The target is a DUF86 domain-containing protein from Actinomycetota.

Target sequence: MVDEARVARLLRSVTDDLAVLRAEAAADRDRRADRLWLSGVKYLFVTAIEGCVDVAQHVCSSEGWGPPATNADALRLLGRHGFVDDEVAQRVARAVGFRNVLVHDYVEVDDEIVVARLGDLSDLEAFVAAVAARL

Starting nanobody, numbered sequentially along the chain: QVQLVQSGGGLVQAGGSLRLSCAASVRGSDLAGMGWYRQAPGKQRELVADIWDFFPPLYADSGKGRFTISRDNAKNTVYLQMNRLKPEDTAVYYCHALADDDGAPGAWGQGTQVTVSS

Folding the sequences together gives this model.
């Protein structure tokens, strides 16, 4: 069965990351031009999405679903088995692509795109809430 | 590797419209996002619009309200509908795709010239 203490620790880490990202959505132009700030934003997107993947992988393993072929598939399986709402799972599974770009194409990612996406955290927040409701 | 084939573009009078297309050569659903950039002579390349499966479409201020990005996932094709074109929209337009495969680099299209005469 699902290790609830492990899931709760992962959800807290994701929640903390998302809270920082949401607060930084109000950052002004001078703050947004700071290279350290921007690197921190990119990193927190990566760790928040990785935390969601880690939750999905753990749940799939504990429930005997899979093994998932990819990290995105782990998230989709949670939706298909009704662990979380399927629409939320599908949208969060697509966030894995964004994480992959941030990790592998870090210097080629347009900084303006990354900053603009600080306004688009609701699907990650919904996933965290949905998993928490299952504990 | 992702390869991008652009089409559309050309010469149009101010107030006119153009539709740009960019088709990705595909290996399944391997793209995280696609977008359009442009570069006028003597200027830096700038974002025009992007579209991701995860995020709503994003538009630069220069084309907001006049340009629409859309995606046909079945064809792995992105479109840029440009309405009410102005001479300052004259530039080479580039399609860009960001792969979602670990370790795969992104790709740029070859560029297409858009010229808006007054």
């Amino acid at each position: 069965m699902v290790d609830e203490a492990r899931v709760a620790r992962l959800l807290r880490s994701v929640t903390d990351d998302l809270a920082v990202l949401r607060a930084e959505a109000a950052a002004d132009r001078d703050r947004r031009a700071d290279r350290l700030w921007l690197s921190g934003v990119k990193y927190l997107f990566v760790t928040a999405i990785e935390g969601c993947v880690d939750v999905a992988q753990h749940v799939c393993s504990s429930e005997g679903w899979g093994p998932p072929a990819t990290n995105a598939d782990a998230l989709r399986l949670l939706g298909r088995h009704g662990f979380v709402d399927d629409e939320v799972a599908q949208r969060v599974a697509r966030a894995v692509g964004f994480r992959n770009v941030l990790v592998h194409d870090y210097v080629e990612v347009d900084d303006e795109i990354v900053v603009a996406r600080l306004g688009d955290l609701s699907d990650l927040e919904a996933f965290v809430a949905a998993v928490a409701a299952r504990l | 590797q992702v390869q991008l084939v652009q089409s559309g573009g050309g010469l149009v009078q101010a107030g006119g419209s153009l539709r740009l297309s960019c088709a990705a050569s595909v290996r399944g659903s391997d793209l995280a996002g696609m977008g359009w950039y442009r570069q006028a002579p003597g200027k830096q390349r700038e974002l025009v619009a992007d579209i991701w499966d995860f995020f709503p479409p994003l538009y630069a201020d220069s084309g907001k309200g006049r340009f629409t990005i859309s995606r046909d996932n079945a064809k792995n094709t992105v479109y840029l509908q440009m309405n009410r074109l102005k001479p300052e929209d004259t530039a080479v337009y580039y399609c860009h795709a960001l792969a979602d495969d670990d370790g795969a680099p992104g790709a740029w299209g070859q560029g297409t010239q858009v010229t808006v005469s007054s």

All structures and binding effects here are model predictions, and experiments might show otherwise.

Round 1 changes the nanobody's CDR3, A to V at position 104 and G to R at position 106. Both old residues graze target D105, and the glycine also brushes E108. The variant scores below the starting design, which stays as the template. It has no reliable placement on the target, so contacts cannot explain the loss.

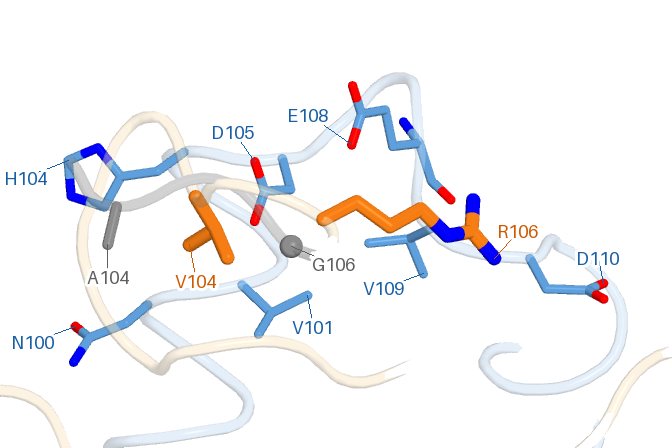
Changes at 104 and 106, overlaid on the earlier pose near target H104, D105 and E108, with old side chains gray, new ones orange and target residues blue. Dashes in these pictures mark polar contacts in a single prediction; the text counts only contacts that most of the models share.

Round 2 alters CDR2, with D to Y at position 53 and F to N at position 54. The aspartate lies against target R94, while the phenylalanine nestles among R91, R94, A95, D123 and L124. Predicted binding is weaker, and the pose is uncertain. A small, polar asparagine probably cannot replace the ring's broad nonpolar surface, though the tyrosine may also contribute.

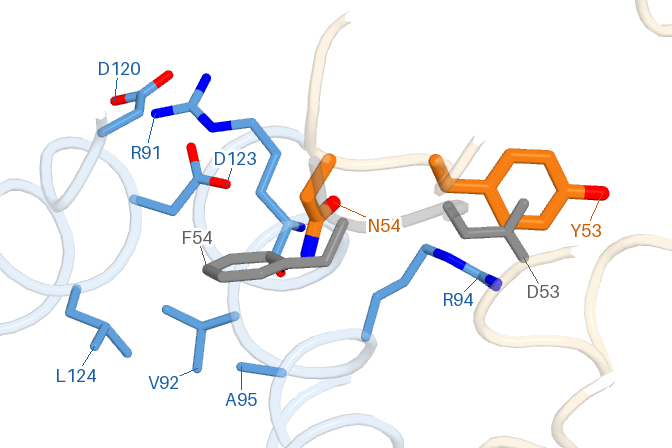
Y53 and N54 near target R91, R94, A95 and L124.

Round 3 combines F to G at position 55, A to V at position 104 and G to R at position 106. F55 in CDR2 rests against target F98, R117 and D120, while the CDR3 residues only skim the D105 area. This design is predicted to bind more weakly. Its pose is unresolved, and since the CDR3 pair already lost in round 1, the cost of removing the ring is unclear.

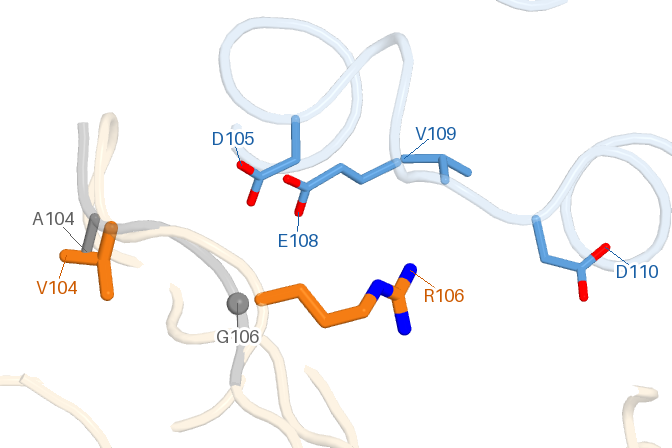
V104 and R106 overlaid on the earlier pose near target D105 and E108.

Round 4 pairs F to G at position 55 with L to Y at position 58, also in CDR2. The phenylalanine meets target F98, R117 and D120, and the leucine touches I113 and A116. The pair is predicted to be harmful, and no dependable pose emerges. Glycine may leave a hollow where the ring sat.

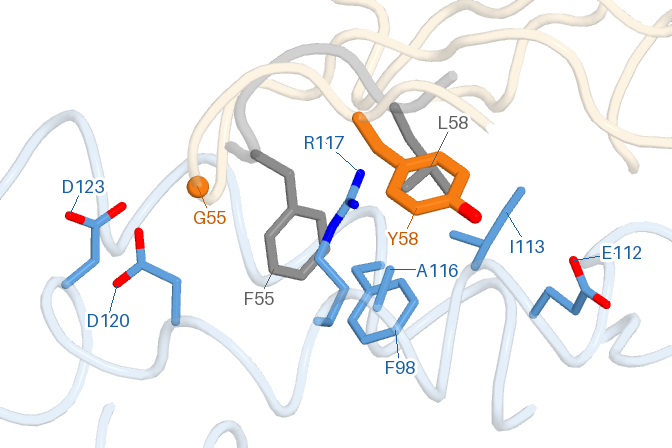
G55 and Y58 near target F98, I113, A116 and R117.

Round 5 replaces two aspartates, D to Q at position 53 and D to L at position 102. The first adjoins target R94, and the second, in CDR3, hydrogen-bonds to target H104. The result scores below the template, with its placement in doubt. Losing either the negative charge beside the arginine or the hydrogen bond could be responsible.

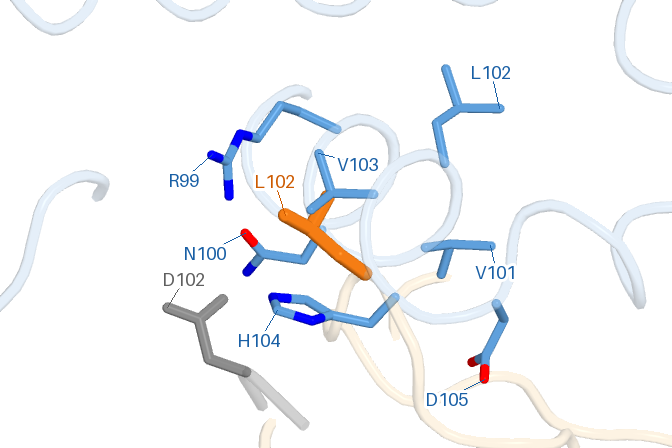
Nanobody L102 overlaid on the earlier pose near target N100, H104 and D105.

Round 6 tries F to R at position 54 and G to V at position 106. The ring occupies the patch around target R91, R94 and L124, while the glycine lightly meets D105 and E108. Predicted binding weakens. The pose is unreliable, but an arginine placed between target arginines would plausibly be repelled.

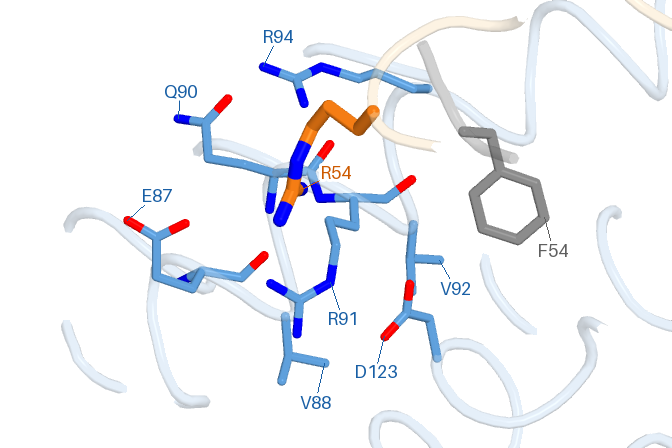
R54 overlaid on the earlier pose near target R91, R94 and D123.

Round 7 makes the change D to Y at both position 50 and position 100. D50 in CDR2 forms a salt bridge with target R117 and touches I113, while D100 in CDR3 has a backbone hydrogen bond with target N100. The variant is predicted to bind more weakly and finds no clear pose. Tyrosine cannot keep the salt bridge, and either ring could cause crowding.

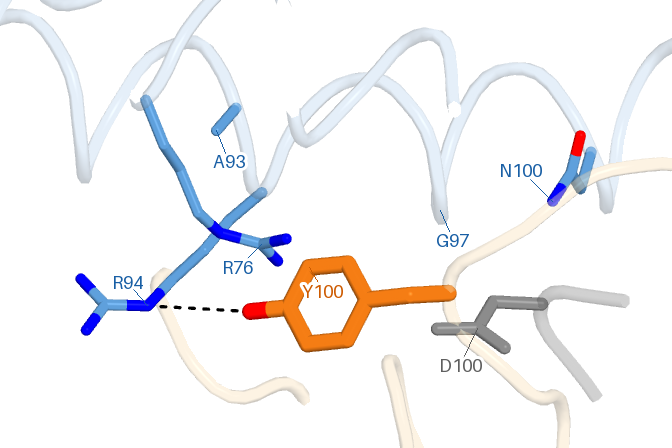
Nanobody Y100 near target R94, G97 and N100.

Round 8 takes F to G at position 55, P to G at position 56 and L to Y at position 58. These residues line the target surface around F98, I113, A116, R117 and D120, with the proline's backbone hydrogen-bonded to R117. The trio scores below the template, again without a trustworthy pose. The extra glycine does not rescue the pair from round 4.

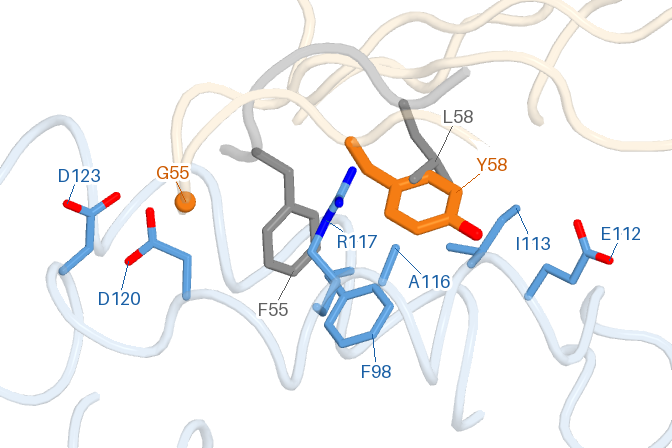
G55 and Y58 beside target F98, E112, A116 and R117.

Round 9 covers the CDR2 aromatics, with W to Y at position 52, F to M at position 54 and F to Q at position 55. W52 contacts target F98 and V101, and the phenylalanines span the surface from R91 to D120 and L124. Predicted binding is weaker. With the pose uncertain, reduced aromatic surface is only a likely explanation.

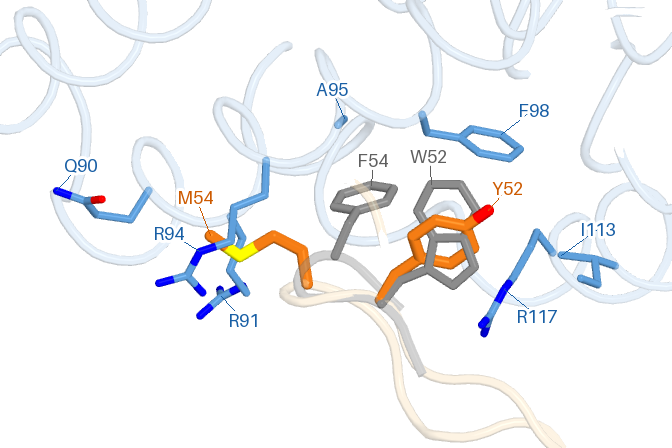
Y52 and M54 overlaid on the earlier pose near target R94, A95 and F98.

Round 10 brings A to V at position 32 in CDR1 and P to G at position 56. The alanine touches target G97, and the proline sits against D120 while its backbone bonds to R117. The design scores above the starting sequence and becomes the template. V32 reaches target V101 as well as G97, and G56 keeps the backbone bond. Nanobody W52, L98 and D100 gain contact with target I113, E108 and N100, respectively. Added nonpolar bulk, a more adaptable loop or both may help.

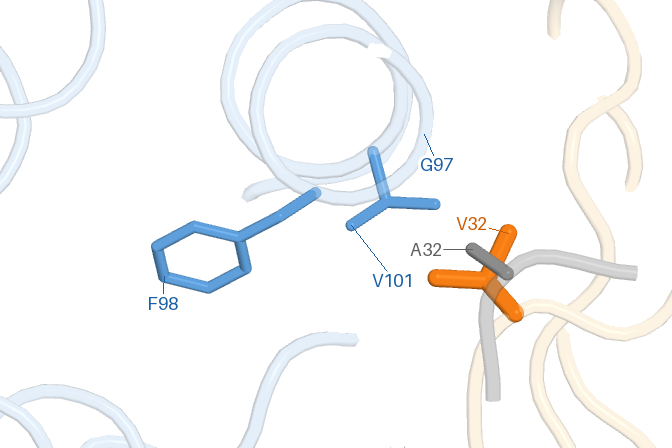
V32 beside target G97, F98 and V101.

Round 11 changes A to V at position 104 and P to T at position 105. The alanine grazes target D105, and the proline has no lasting contact. Predicted binding is stronger, so both changes carry forward. V104 fits against target N100, V101, H104 and D105, while T105 makes no consistent contact. The valine's packing may explain the gain, but it appeared in losing rounds 1 and 3, so the surrounding sequence probably matters.

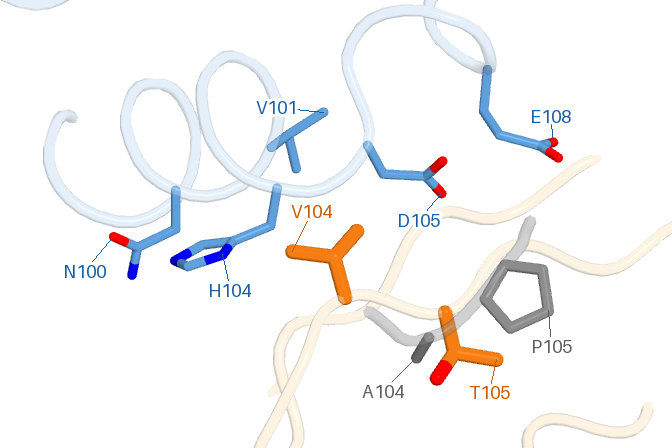
Nanobody V104 and T105 near target N100, V101, H104 and D105.

Round 12 applies F to G at position 55, L to Y at position 58 and G to R at position 106. The old residues respectively contact target F98, R117 and D120, touch I113 and A116, and brush D105. The variant scores far below the template. Y58 hydrogen-bonds to target E112 and R106 forms a salt bridge with D105, but G55 only skims R117 and D123. Nanobody W52 and F54 pick up R117, while V32 loses V101, L47 loses I113 and D53 loses its salt bridge to R94. Removing the ring seems to rearrange the interface at a cost the new bonds cannot repay.

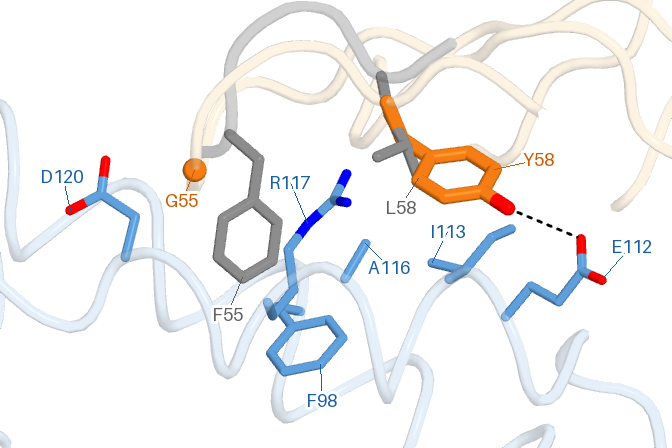
G55 and Y58 among target F98, E112, A116, R117 and D120.

Round 13 uses D to A at position 50 and F to L at position 55. Both old residues engage target R117, one through charge and the other through packing. Predicted binding is much weaker, with no credible pose. Weakening the hold on that arginine from both sides is a plausible cause.

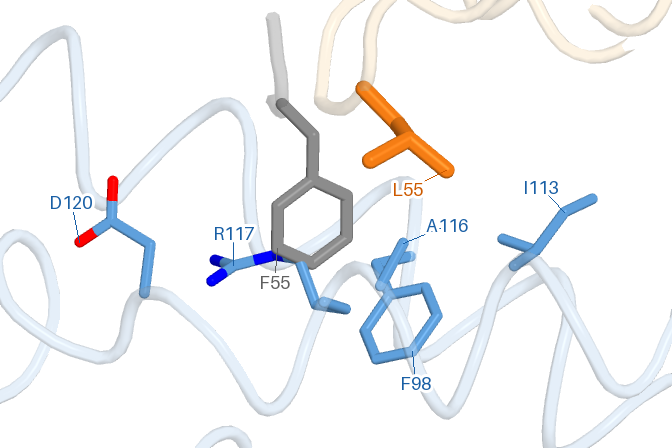
L55 near target F98, R117 and D120.

Round 14 makes D to V at position 50, F to W at position 54 and V to S at position 104. These residues respectively pair with target R117, fill the patch by R94 and L124, and lean on V101 and H104. Together the changes are predicted to be very harmful. The pose is undetermined, so the lost charge, larger ring and reduced CDR3 packing all remain suspects.

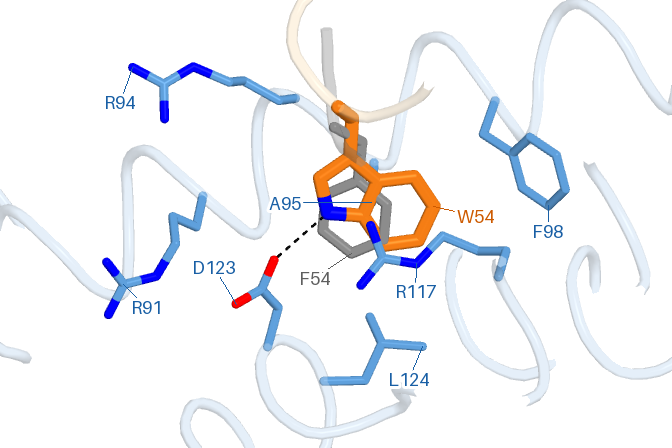
W54 near target R91, R94, A95 and L124.

Round 15 introduces W to V at position 52, P to E at position 57 and L to M at position 98. The tryptophan covers target F98, V101 and I113, the CDR2 proline grazes R117, and the CDR3 leucine touches V101. This design is predicted to bind more weakly. E57 and M98 keep similar contacts, but V52 only brushes target F98, I113 and R117. Nanobody L47 and L58 lose I113, although F55 gains target F45. Valine is probably too small for the tryptophan's space.

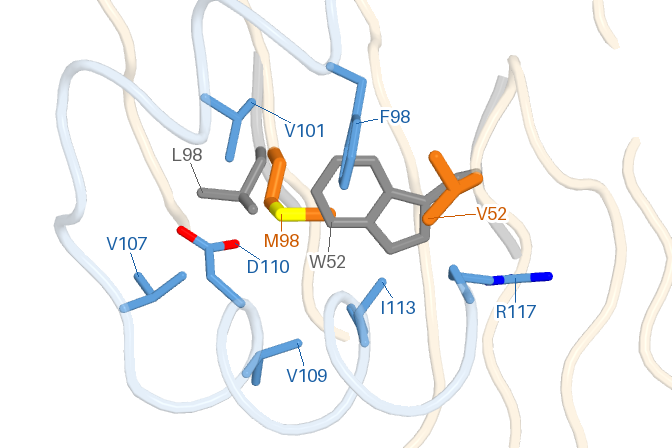
Nanobody V52 and M98 near target F98, V101 and I113.

Round 16 combines G to A at position 33, L to Y at position 58 and G to R at position 106. G33 in CDR1 has no regular target contact, L58 touches I113 and A116, and G106 skims D105. The variant is predicted to bind more tightly and becomes the template. Y58 hydrogen-bonds to target E112 and lies against A116. R106 forms a salt bridge with D105 and hydrogen-bonds to the E108 backbone, suiting this acidic patch. A33 makes no persistent contact. Round 12 shared the tyrosine and arginine, so keeping F55 likely makes the difference, though A33 may contribute.

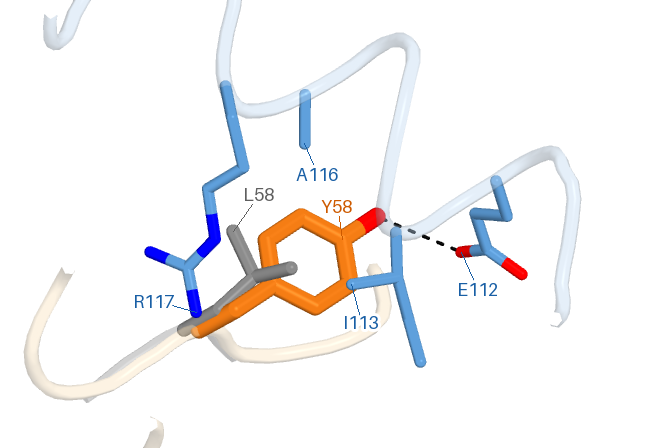
Y58 beside target E112, I113 and A116.

Round 17 changes W to I at position 52 and F to Y at position 55. Both rings contact target F98, with W52 also reaching V101 and I113, and F55 reaching R117 and D120. The pair scores far below the template and yields no convincing pose. Isoleucine may underfill the site, or the tyrosine hydroxyl may fit poorly.

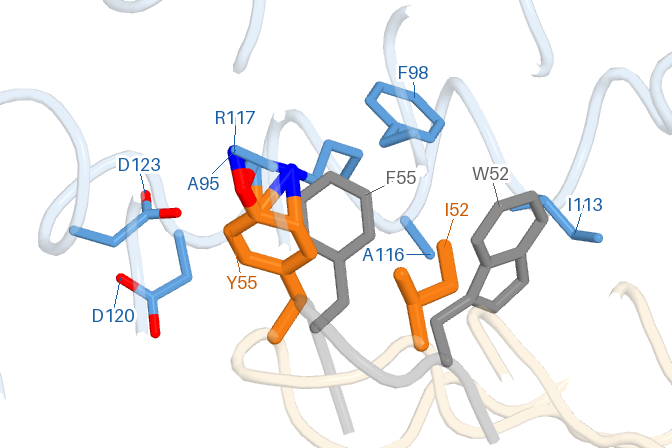
I52 and Y55 near target F98, I113, R117 and D120.

The best design comes from round 16 and carries V32, A33, G56, Y58, V104, T105 and R106. It scores far above the start, with moderate confidence in its predicted interface.

Final sequence: QVQLVQSGGGLVQAGGSLRLSCAASVRGSDLVAMGWYRQAPGKQRELVADIWDFFGPYYADSGKGRFTISRDNAKNTVYLQMNRLKPEDTAVYYCHALADDDGVTRAWGQGTQVTVSS

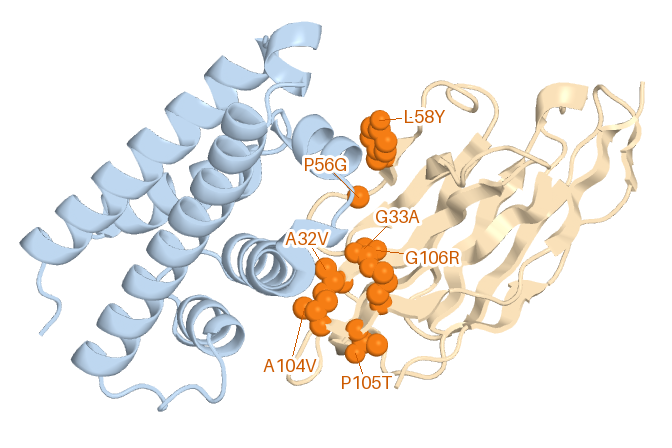
The final complex, with the target pale blue, the nanobody pale orange and side chains that differ from the start as orange spheres.

The predictions favor an aromatic CDR2 core, with W52 against target F98, V101 and I113, F54 by R91, R94 and L124, and F55 against F98 and R117. Aspartates at nanobody positions 50 and 53 complement target R117 and R94, while framework Y37 and L47 meet D110 and I113. Around this core, the model favors valines at 32 and 104 for packing, a glycine at 56 that preserves the backbone bond to R117, and Y58 and R106 facing the target's acidic E112 and D105. These gains came in combinations, so individual credit is uncertain. The predictions argue against replacing the core rings or neutralizing those aspartates, since every variant that did so lost ground, even with new polar bonds nearby.